Client: The target is the head-tail connector protein from Lacticaseibacillus, and the binder is a minibinder of 88 residues.
Target sequence: MATLDDLRTSLRKPRFDDDELDAAEDKLLQGYLNAAETYVKDSVGCDDDFAVADGNAALMDVAVLAIAGAYYQNPVAVQSGSAPVVVDIVSNNLIGKLRARWEVSQDGTTGDTGTA
Starting binder sequence: SNSEERERAMLKFLIVLLVKAVLKERGAEDVEVYVNDDDEIVVEVDGKEYTLKFKSPEKLLKVINMLINMFDKDESVEEVIEELKKAQ

The predicted pose of the binder on its target:
């Protein structure tokens, strides 16, 4: 899953040389990551094993980081449940790809479609 | 204005995320992607450095859509970099 360090690097938020400031920033960013992660998982409807599987994890991580970054740069988006339009375009596309993959994985259709 | 600059910054943030993820999925292990002080996207991968400059929001959006679709392809690291250079 997406990490706090991934988010810091992508936002260009270097650590301060002050433990109290870094701990406060870590808590803020982690809160945004947790909210974004919950949103993406709920939108895909998948379990945790699917979310961390190779291939799926890359799409999950980008969707989560994009939304968390939008929350950090626009705190009102967290309160209203909205994000900049471009973030929605990216995240919804990735969520759609993940939902399609999840539905295929749950159907077992590749080996069994012709028996019913 | 500030709204337009914020939108461009968000587009570049998304491109940074997408390039890093696509390259890592192709097996690149030493990937750093960031925006430099000249507002250019820098890609450092496998000991090489590439600088990308996209002059319009339309090109940034095109690159984002291209990168999203690359998750369904199996192009090499070198092919991904060449596509990014062409999209500038």
């Amino acid at each position: 899953m997406a990490t706090l360090d991934d988010l810091r690097t992508s936002l260009r938020k270097p650590r301060f040389d002050d433990d109290e400031l870094d701990a406060a920033e870590d808590k803020l960013l982690q809160g945004y990551l947790n909210a974004a992660e919950t949103y993406v998982k709920d939108s895909v409807g998948c379990d945790d094993d699917f979310a961390v599987a190779d291939g799926n994890a890359a799409l999950m991580d980008v969707a989560v980081l994009a939304i968390a970054g939008a929350y950090y740069q626009n705190p009102v988006a967290v309160q209203s449940g909205s994000a900049p339009v471009v973030v929605d375009i990216v995240s919804n596309n990735l969520i759609g790809k993940l939902r399609a993959r999840w539905e295929v994985s749950q159907d077992g259709t590749t080996g069994d479609t012709g028996t019913a | 204005s500030n709204s337009e600059e914020r939108e461009r910054a968000m587009l570049k943030f998304l491109i940074v995320l997408l390039v890093k993820a696509v390259l890592k999925e192709r097996g690149a292990e030493d990937v750093e992607v960031y925006v430099n002080d000249d507002d250019e996207i820098v890609v450092e991968v496998d000991g090489k450095e590439y600088t990308l400059k996209f002059k319009s929001p339309e090109k940034l959006l095109k690159v984002i859509n291209m990168l999203i679709n690359m998750f369904d392809k199996d192009e090499s690291v070198e092919e991904v970099i060449e596509e990014l250079k062409k999209a500038q």
Every structure here is a computed model, and whether a change helps or hurts binding is likewise a computer prediction that no experiment has checked.

Client: Take the starting design as the first parent. Assume E32D+L61M is introduced, with E32 on strand 1 and L61 on helix 2. Is binding to the target predicted to drop?

Consultant: No, it's predicted to rise, so both replacements carry forward into the new parent. The contacts don't explain why. Position 32 has no steady contact with the target as E or as D. L61 only grazes the target's V86, and M61 only grazes its I89. Elsewhere the binder even loses two contacts, L17 with the target's S10 and V35 with its R12.

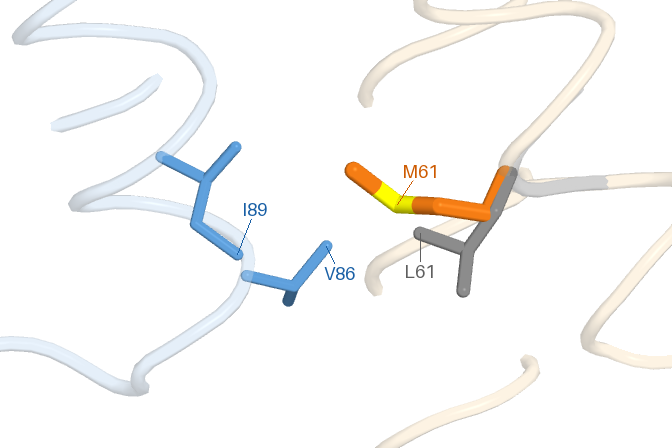
Close-up of L61M, with the old side chain in gray, the new one in orange and the target's V86 and I89 in blue. Dashes in these pictures mark polar contacts in a single prediction; some don't hold up in repeat predictions, and the text doesn't count them.

Client: Predict the consequence of M10V+F13V, both on helix 1, for target engagement.

Consultant: Probably much weaker engagement, so the parent stays as it is. M10 lies against the target's A70, Q73, V86 and V87, and V10 keeps only V86. F13 covers the target's S10, L11 and G69, and V13 keeps only S10. A likely reason is size: valine is smaller than either methionine or phenylalanine and covers less of the target. The two replacements come together, so their costs can't be separated.

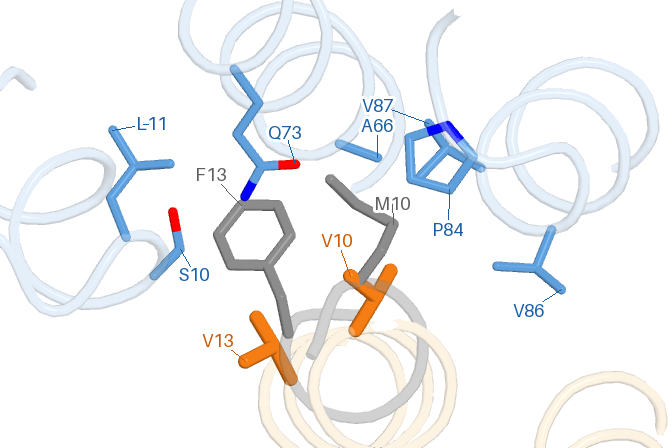
Close-up of M10V and F13V, with the target's S10, L11, A66, Q73, P84, V86 and V87.

Client: Does A21I+D72N, one replacement on each helix, weaken or strengthen the binder's grip on the target?

Consultant: It weakens the grip, by prediction, and neither replacement is kept. I21 actually gains contact, settling against the target's A58, D61 and V62, where A21 only skims A58 and V62. D72 forms salt bridges with the target's K97 and R101, while N72 is left with a slight touch on K97. Asparagine has no charge, so the lost salt bridges may be the cost, though this variant can't isolate them.

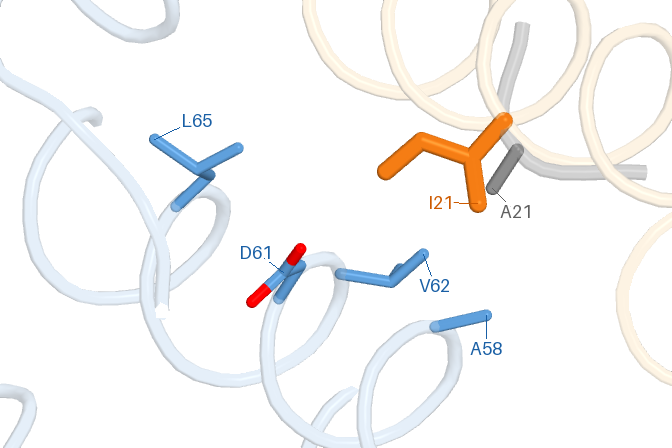
Close-up of A21I, with the target's A58, D61, V62 and L65.

Client: Assume A21V+N36D is introduced instead, leaving D72 alone; N36 is on strand 1. Is binding predicted to drop?

Consultant: Yes, it's predicted to drop, and the parent is unchanged. V21 makes firmer contact with the target's A58 and V62 than A21 does, and the binder's L17 also reaches V62. Position 36 has no steady contact before or after. The contacts therefore don't explain the loss. They do show that added contact at position 21 need not bring a predicted gain.

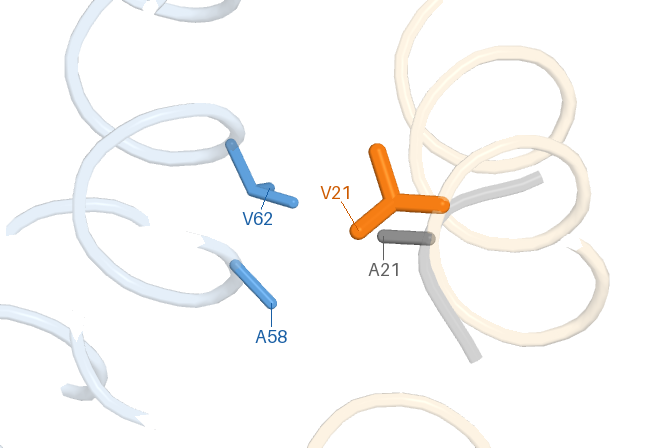
Close-up of A21V, with the target's A58 and V62.

Client: Predict the consequence of L17Y+K20Y, both on helix 1, for engagement.

Consultant: Probably much weaker engagement, so the parent stays. L17 sits against the target's L65 and A66. Y17 leaves both, hydrogen-bonds to the target's D61 and rests on D61 and V62. K20's light touch on the target's T9 disappears with Y20. The whole binder shifts, and M10 loses the target's Q73, V86 and V87. Perhaps the bulkier tyrosine at 17 can't be accommodated in the original pose, but K20Y may contribute.

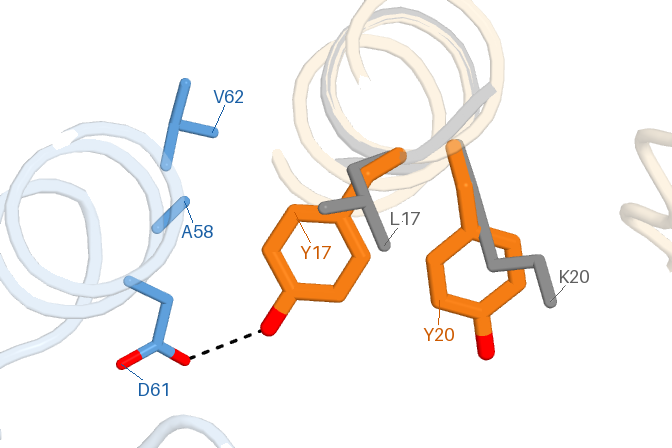
Close-up of L17Y and K20Y, with the old binder laid onto the new pose and the target's A58, D61 and V62.

Client: Does S3Y+L11A, again on helix 1, weaken or strengthen the grip?

Consultant: It strengthens the predicted grip, and both replacements join the parent. Y3 gains a light touch on the target's V85, where S3 has no steady contact, and the binder's E7 now reaches V85 too. On the other side of the ledger, A11 gives up L11's contact with V86, M10 loses V87 and L14 loses A66. That balance doesn't clearly explain a gain, and the pair can't be credited separately.

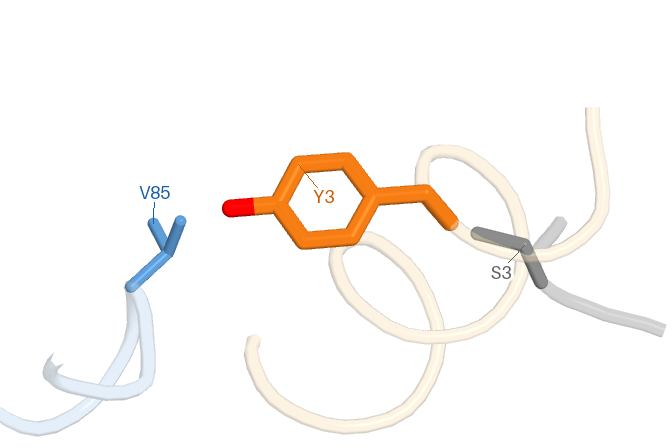
Close-up of S3Y, with the target's V85.

Client: Assume R6K+F13L is introduced into that new parent, both on helix 1. Is binding predicted to drop?

Consultant: Yes, it's predicted to drop, and the parent keeps R6 and F13. K6 retains R6's positive charge and its slight contact with the target's N74. F13 spans the target's S10, L11, A66 and G69, whereas L13 holds only S10. Leucine is hydrophobic but lacks the broad aromatic ring, which may be why coverage shrinks. That makes F13L the likelier source of the loss, though not a proven one.

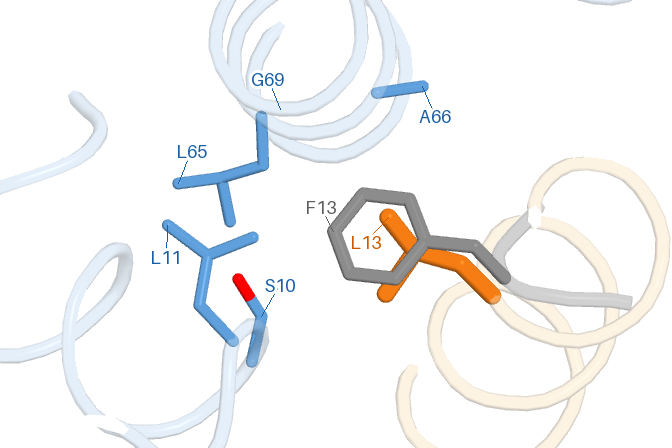
Close-up of F13L, with the target's S10, L11, L65, A66 and G69.

Client: Predict the consequence of L14V+N65F, on helix 1 and helix 2 respectively.

Consultant: Probably stronger engagement, so V14 and F65 enter the parent. L14 touches the target's V86, I89 and V90, and V14 keeps only V90. N65 merely grazes the target's N93, while F65 lies against I89. Around them, M61 takes up contact with V86, and M10 trades V86 for P84. An aromatic, hydrophobic side chain should suit I89 better than polar asparagine does, but the gain belongs to the pair.

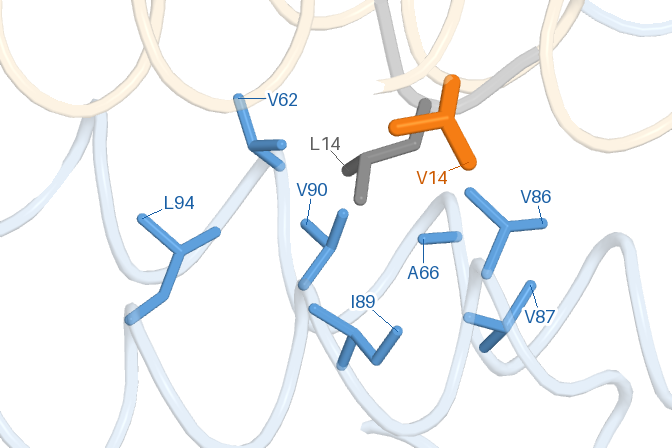
Close-up of L14V, with the target's V62, A66, V86, V87, I89, V90 and L94.

Client: Does R6I+E25Q, at two charged positions on helix 1, weaken or strengthen the grip?

Consultant: Neither; the predicted grip is essentially unchanged, and the parent stays as it is. R6 lightly touches the target's Q73 and N74, and I6 lightly touches Q73 and P84. E25 rests against the target's A58, a contact that Q25 loses. A58 is uncharged, so E25 has no charge partner there to lose, which may be why removing it costs little.

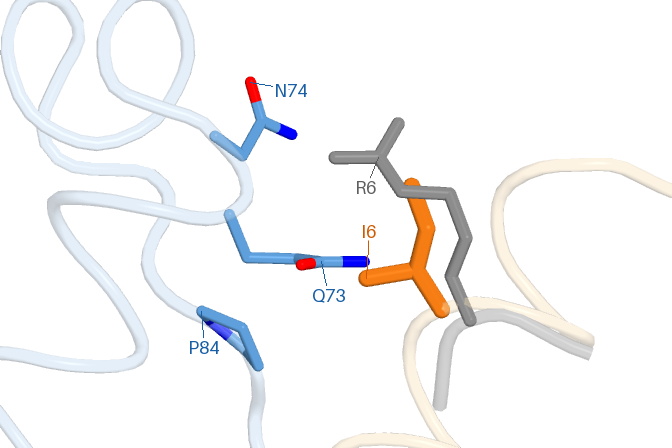
Close-up of R6I, with the target's Q73, N74 and P84.

Client: Assume D37S+F71L is introduced, with D37 in a loop and F71 on helix 2. Is binding predicted to drop?

Consultant: No, it's predicted to stay level, and the parent is retained. Position 37 has no steady contact with the target in either form. F71 and L71 both lie against the target's L59, though the binder's I68 loses L94. Both side chains are hydrophobic, which is probably what L59 needs from this position.

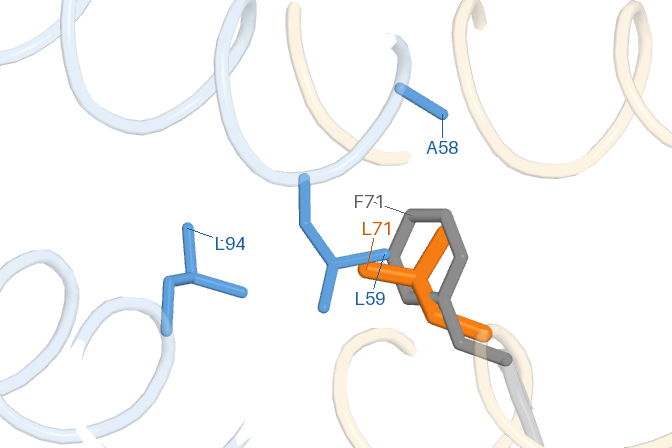
Close-up of F71L, with the target's A58, L59 and L94.

Client: Predict the consequence of L17M+V35A, on helix 1 and strand 1.

Consultant: Probably weaker engagement, so neither is kept. M17 holds on to the target's L65 and A66 and adds S10, while the binder's F13 gains L65. Position 35 has no steady contact before or after. On contacts alone this variant looks no poorer than the parent, so they don't explain the predicted loss.

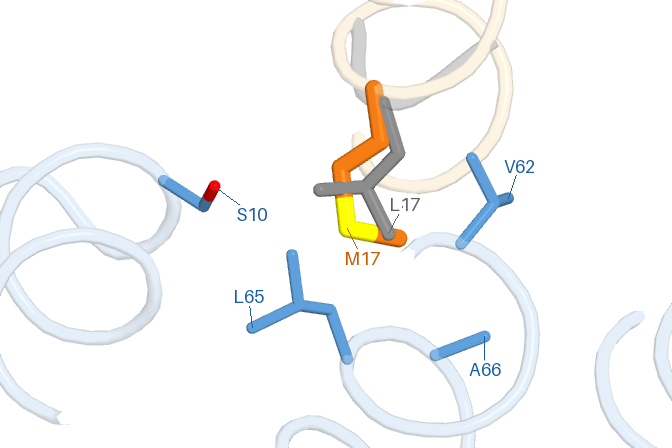
Close-up of L17M, with the target's S10, V62, L65 and A66.

Client: Does L17R+V35T, at the same two positions, weaken or strengthen the grip?

Consultant: It weakens the predicted grip severely, and the parent is unchanged. R17 forms a salt bridge with the target's D6 but abandons L65 and A66. Nearby, F13 loses the target's L11 and G69 while gaining L65, and M10 loses Q73. T35, like V35, has no steady contact. The likely reason is that a charged side chain suits this hydrophobic spot poorly, and one salt bridge doesn't make up for it.

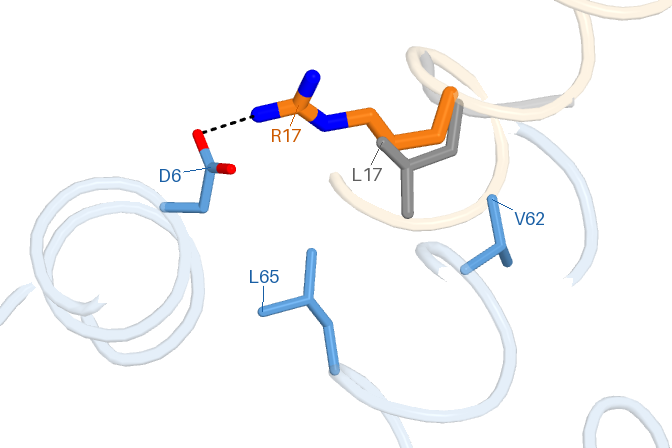
Close-up of L17R, with the old binder laid onto the new pose and the target's D6, V62 and L65.

Client: Assume M10Q+F13K is introduced on helix 1. Is binding predicted to drop?

Consultant: Yes, it's predicted to drop, and M10 and F13 stay in the parent. M10 lies against the target's A70, Q73 and P84, and Q10 keeps only P84. F13 gives up the target's S10, L11 and G69 when it becomes K13, which merely grazes Q73. Polar and charged side chains probably suit this largely nonpolar surface less well, though the two losses can't be told apart.

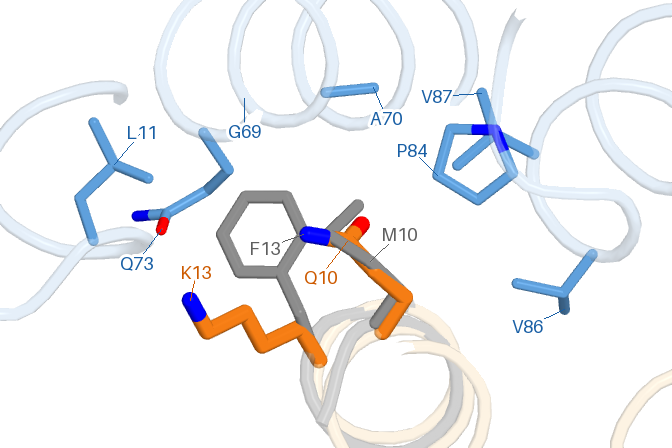
Close-up of M10Q and F13K, with the target's L11, G69, A70, Q73, P84, V86 and V87.

Client: Predict the consequence of L17E+K20V, both on helix 1.

Consultant: Probably weaker engagement, and the parent stands. E17 hydrogen-bonds to the target's S10 and touches V62 and L65, but loses A66. V20 drops K20's faint contacts with the target's T9 and S10. The backbone of the binder's F71 also gains a hydrogen bond to the target's R101. Despite these additions, a negative charge beside V62 and L65 is probably unfavorable, with K20V a possible contributor.

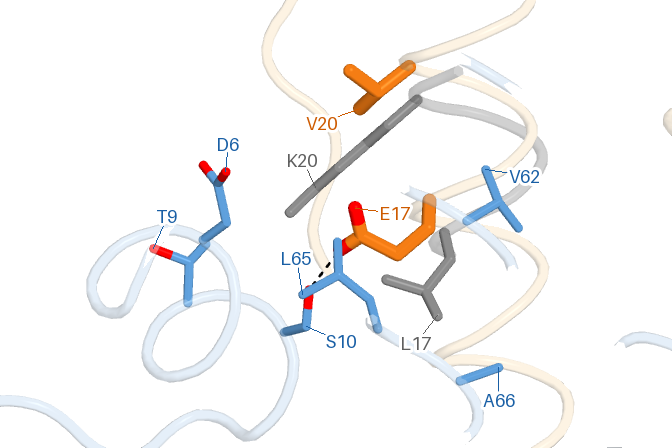
Close-up of L17E and K20V, with the target's D6, T9, S10, V62, L65 and A66.

Client: Does A11F+V14A, which enlarges one helix 1 side chain and trims another, weaken or strengthen the grip?

Consultant: It weakens the predicted grip, so the parent keeps A11 and V14. F11 still rests on the target's V86, as A11 does. V14 sits firmly against the target's V90, while A14 only skims V86 and V90. The binder's M61 also loses V86. Alanine may simply be too small at 14, but A11F could share the blame.

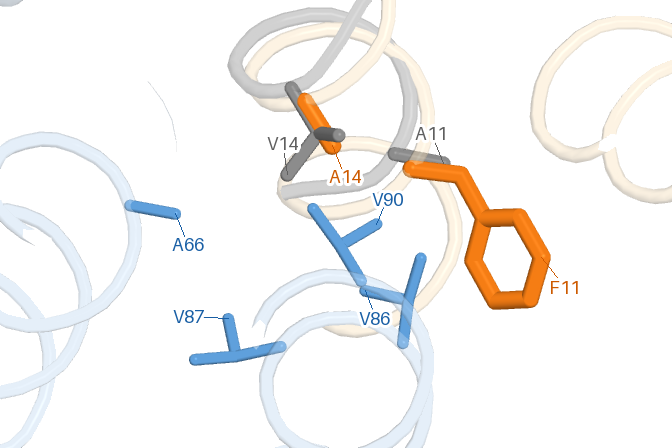
Close-up of V14A and A11F, with the target's A66, V86, V87 and V90.

Client: Assume A11G+V35A is introduced, on helix 1 and strand 1. Is binding predicted to drop?

Consultant: No, it's predicted to stay level, and the parent is kept. A11's contact with the target's V86 thins to a slight touch with G11, and position 35 again has no steady contact. The side chain at 11 probably contributes little here. V35A also appears beside L17M, where binding is predicted to drop; since it is tolerated here, L17M becomes the likelier cause of that loss.

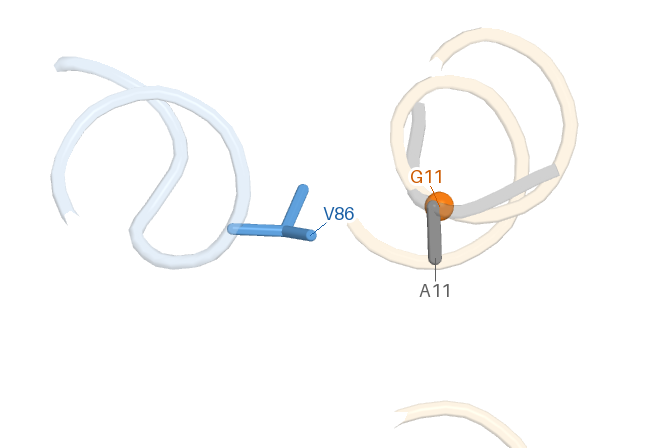
Close-up of A11G, with the target's V86.

Client: Which design is the overall best, and what does it carry?

Consultant: It is the parent left by L14V+N65F, predicted to bind far better than the starting design. It carries S3Y, L11A, L14V, E32D, L61M and N65F.
Final binder sequence: SNYEERERAMAKFVIVLLVKAVLKERGAEDVDVYVNDDDEIVVEVDGKEYTLKFKSPEKLMKVIFMLINMFDKDESVEEVIEELKKAQ

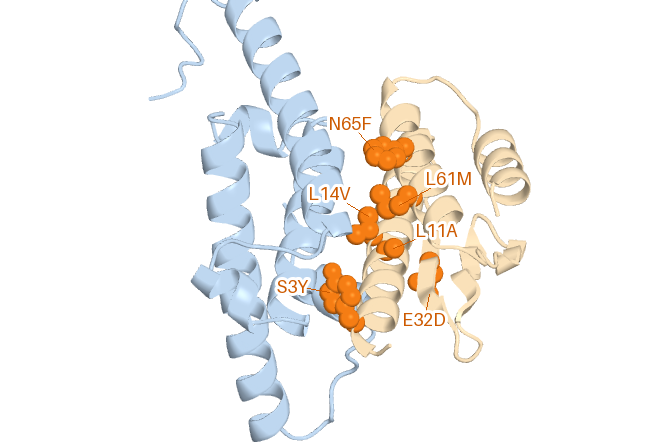
The whole final complex, with the target in pale blue, the binder in pale orange and the side chains that differ from the start as orange spheres.

Client: What does this target want from a binder?

Consultant: The predictions favor two helices presenting a mostly hydrophobic face. On helix 1, keep leucine at 17, against the target's L65 and A66: Y, M, R and E all come out worse there, each alongside a second replacement. Keep phenylalanine at 13, over S10, L11 and G69, since V, L and K all sit in weaker variants. Methionine at 10 looks worth keeping against A70, Q73 and P84, but V and Q were tried only alongside changes at 13.

Size matters too. Position 14 accepts valine against V90, while alanine appears in a weaker variant. Position 11 does well small, as alanine or glycine, and position 21 is best left as alanine.

On helix 2, use hydrophobic side chains: F65 against I89, M61 against V86 and I89, I68 against V90 and L94, and F or L at 71 against L59. Keep D72 for its salt bridge with K97, though its value isn't isolated.

Avoid putting charge at 13 or 17, and don't count on a new polar bond to repay lost hydrophobic contact. Positions 6, 25 and 37 look more forgiving. Finally, more contacts don't guarantee a better prediction, as both replacements at 21 show.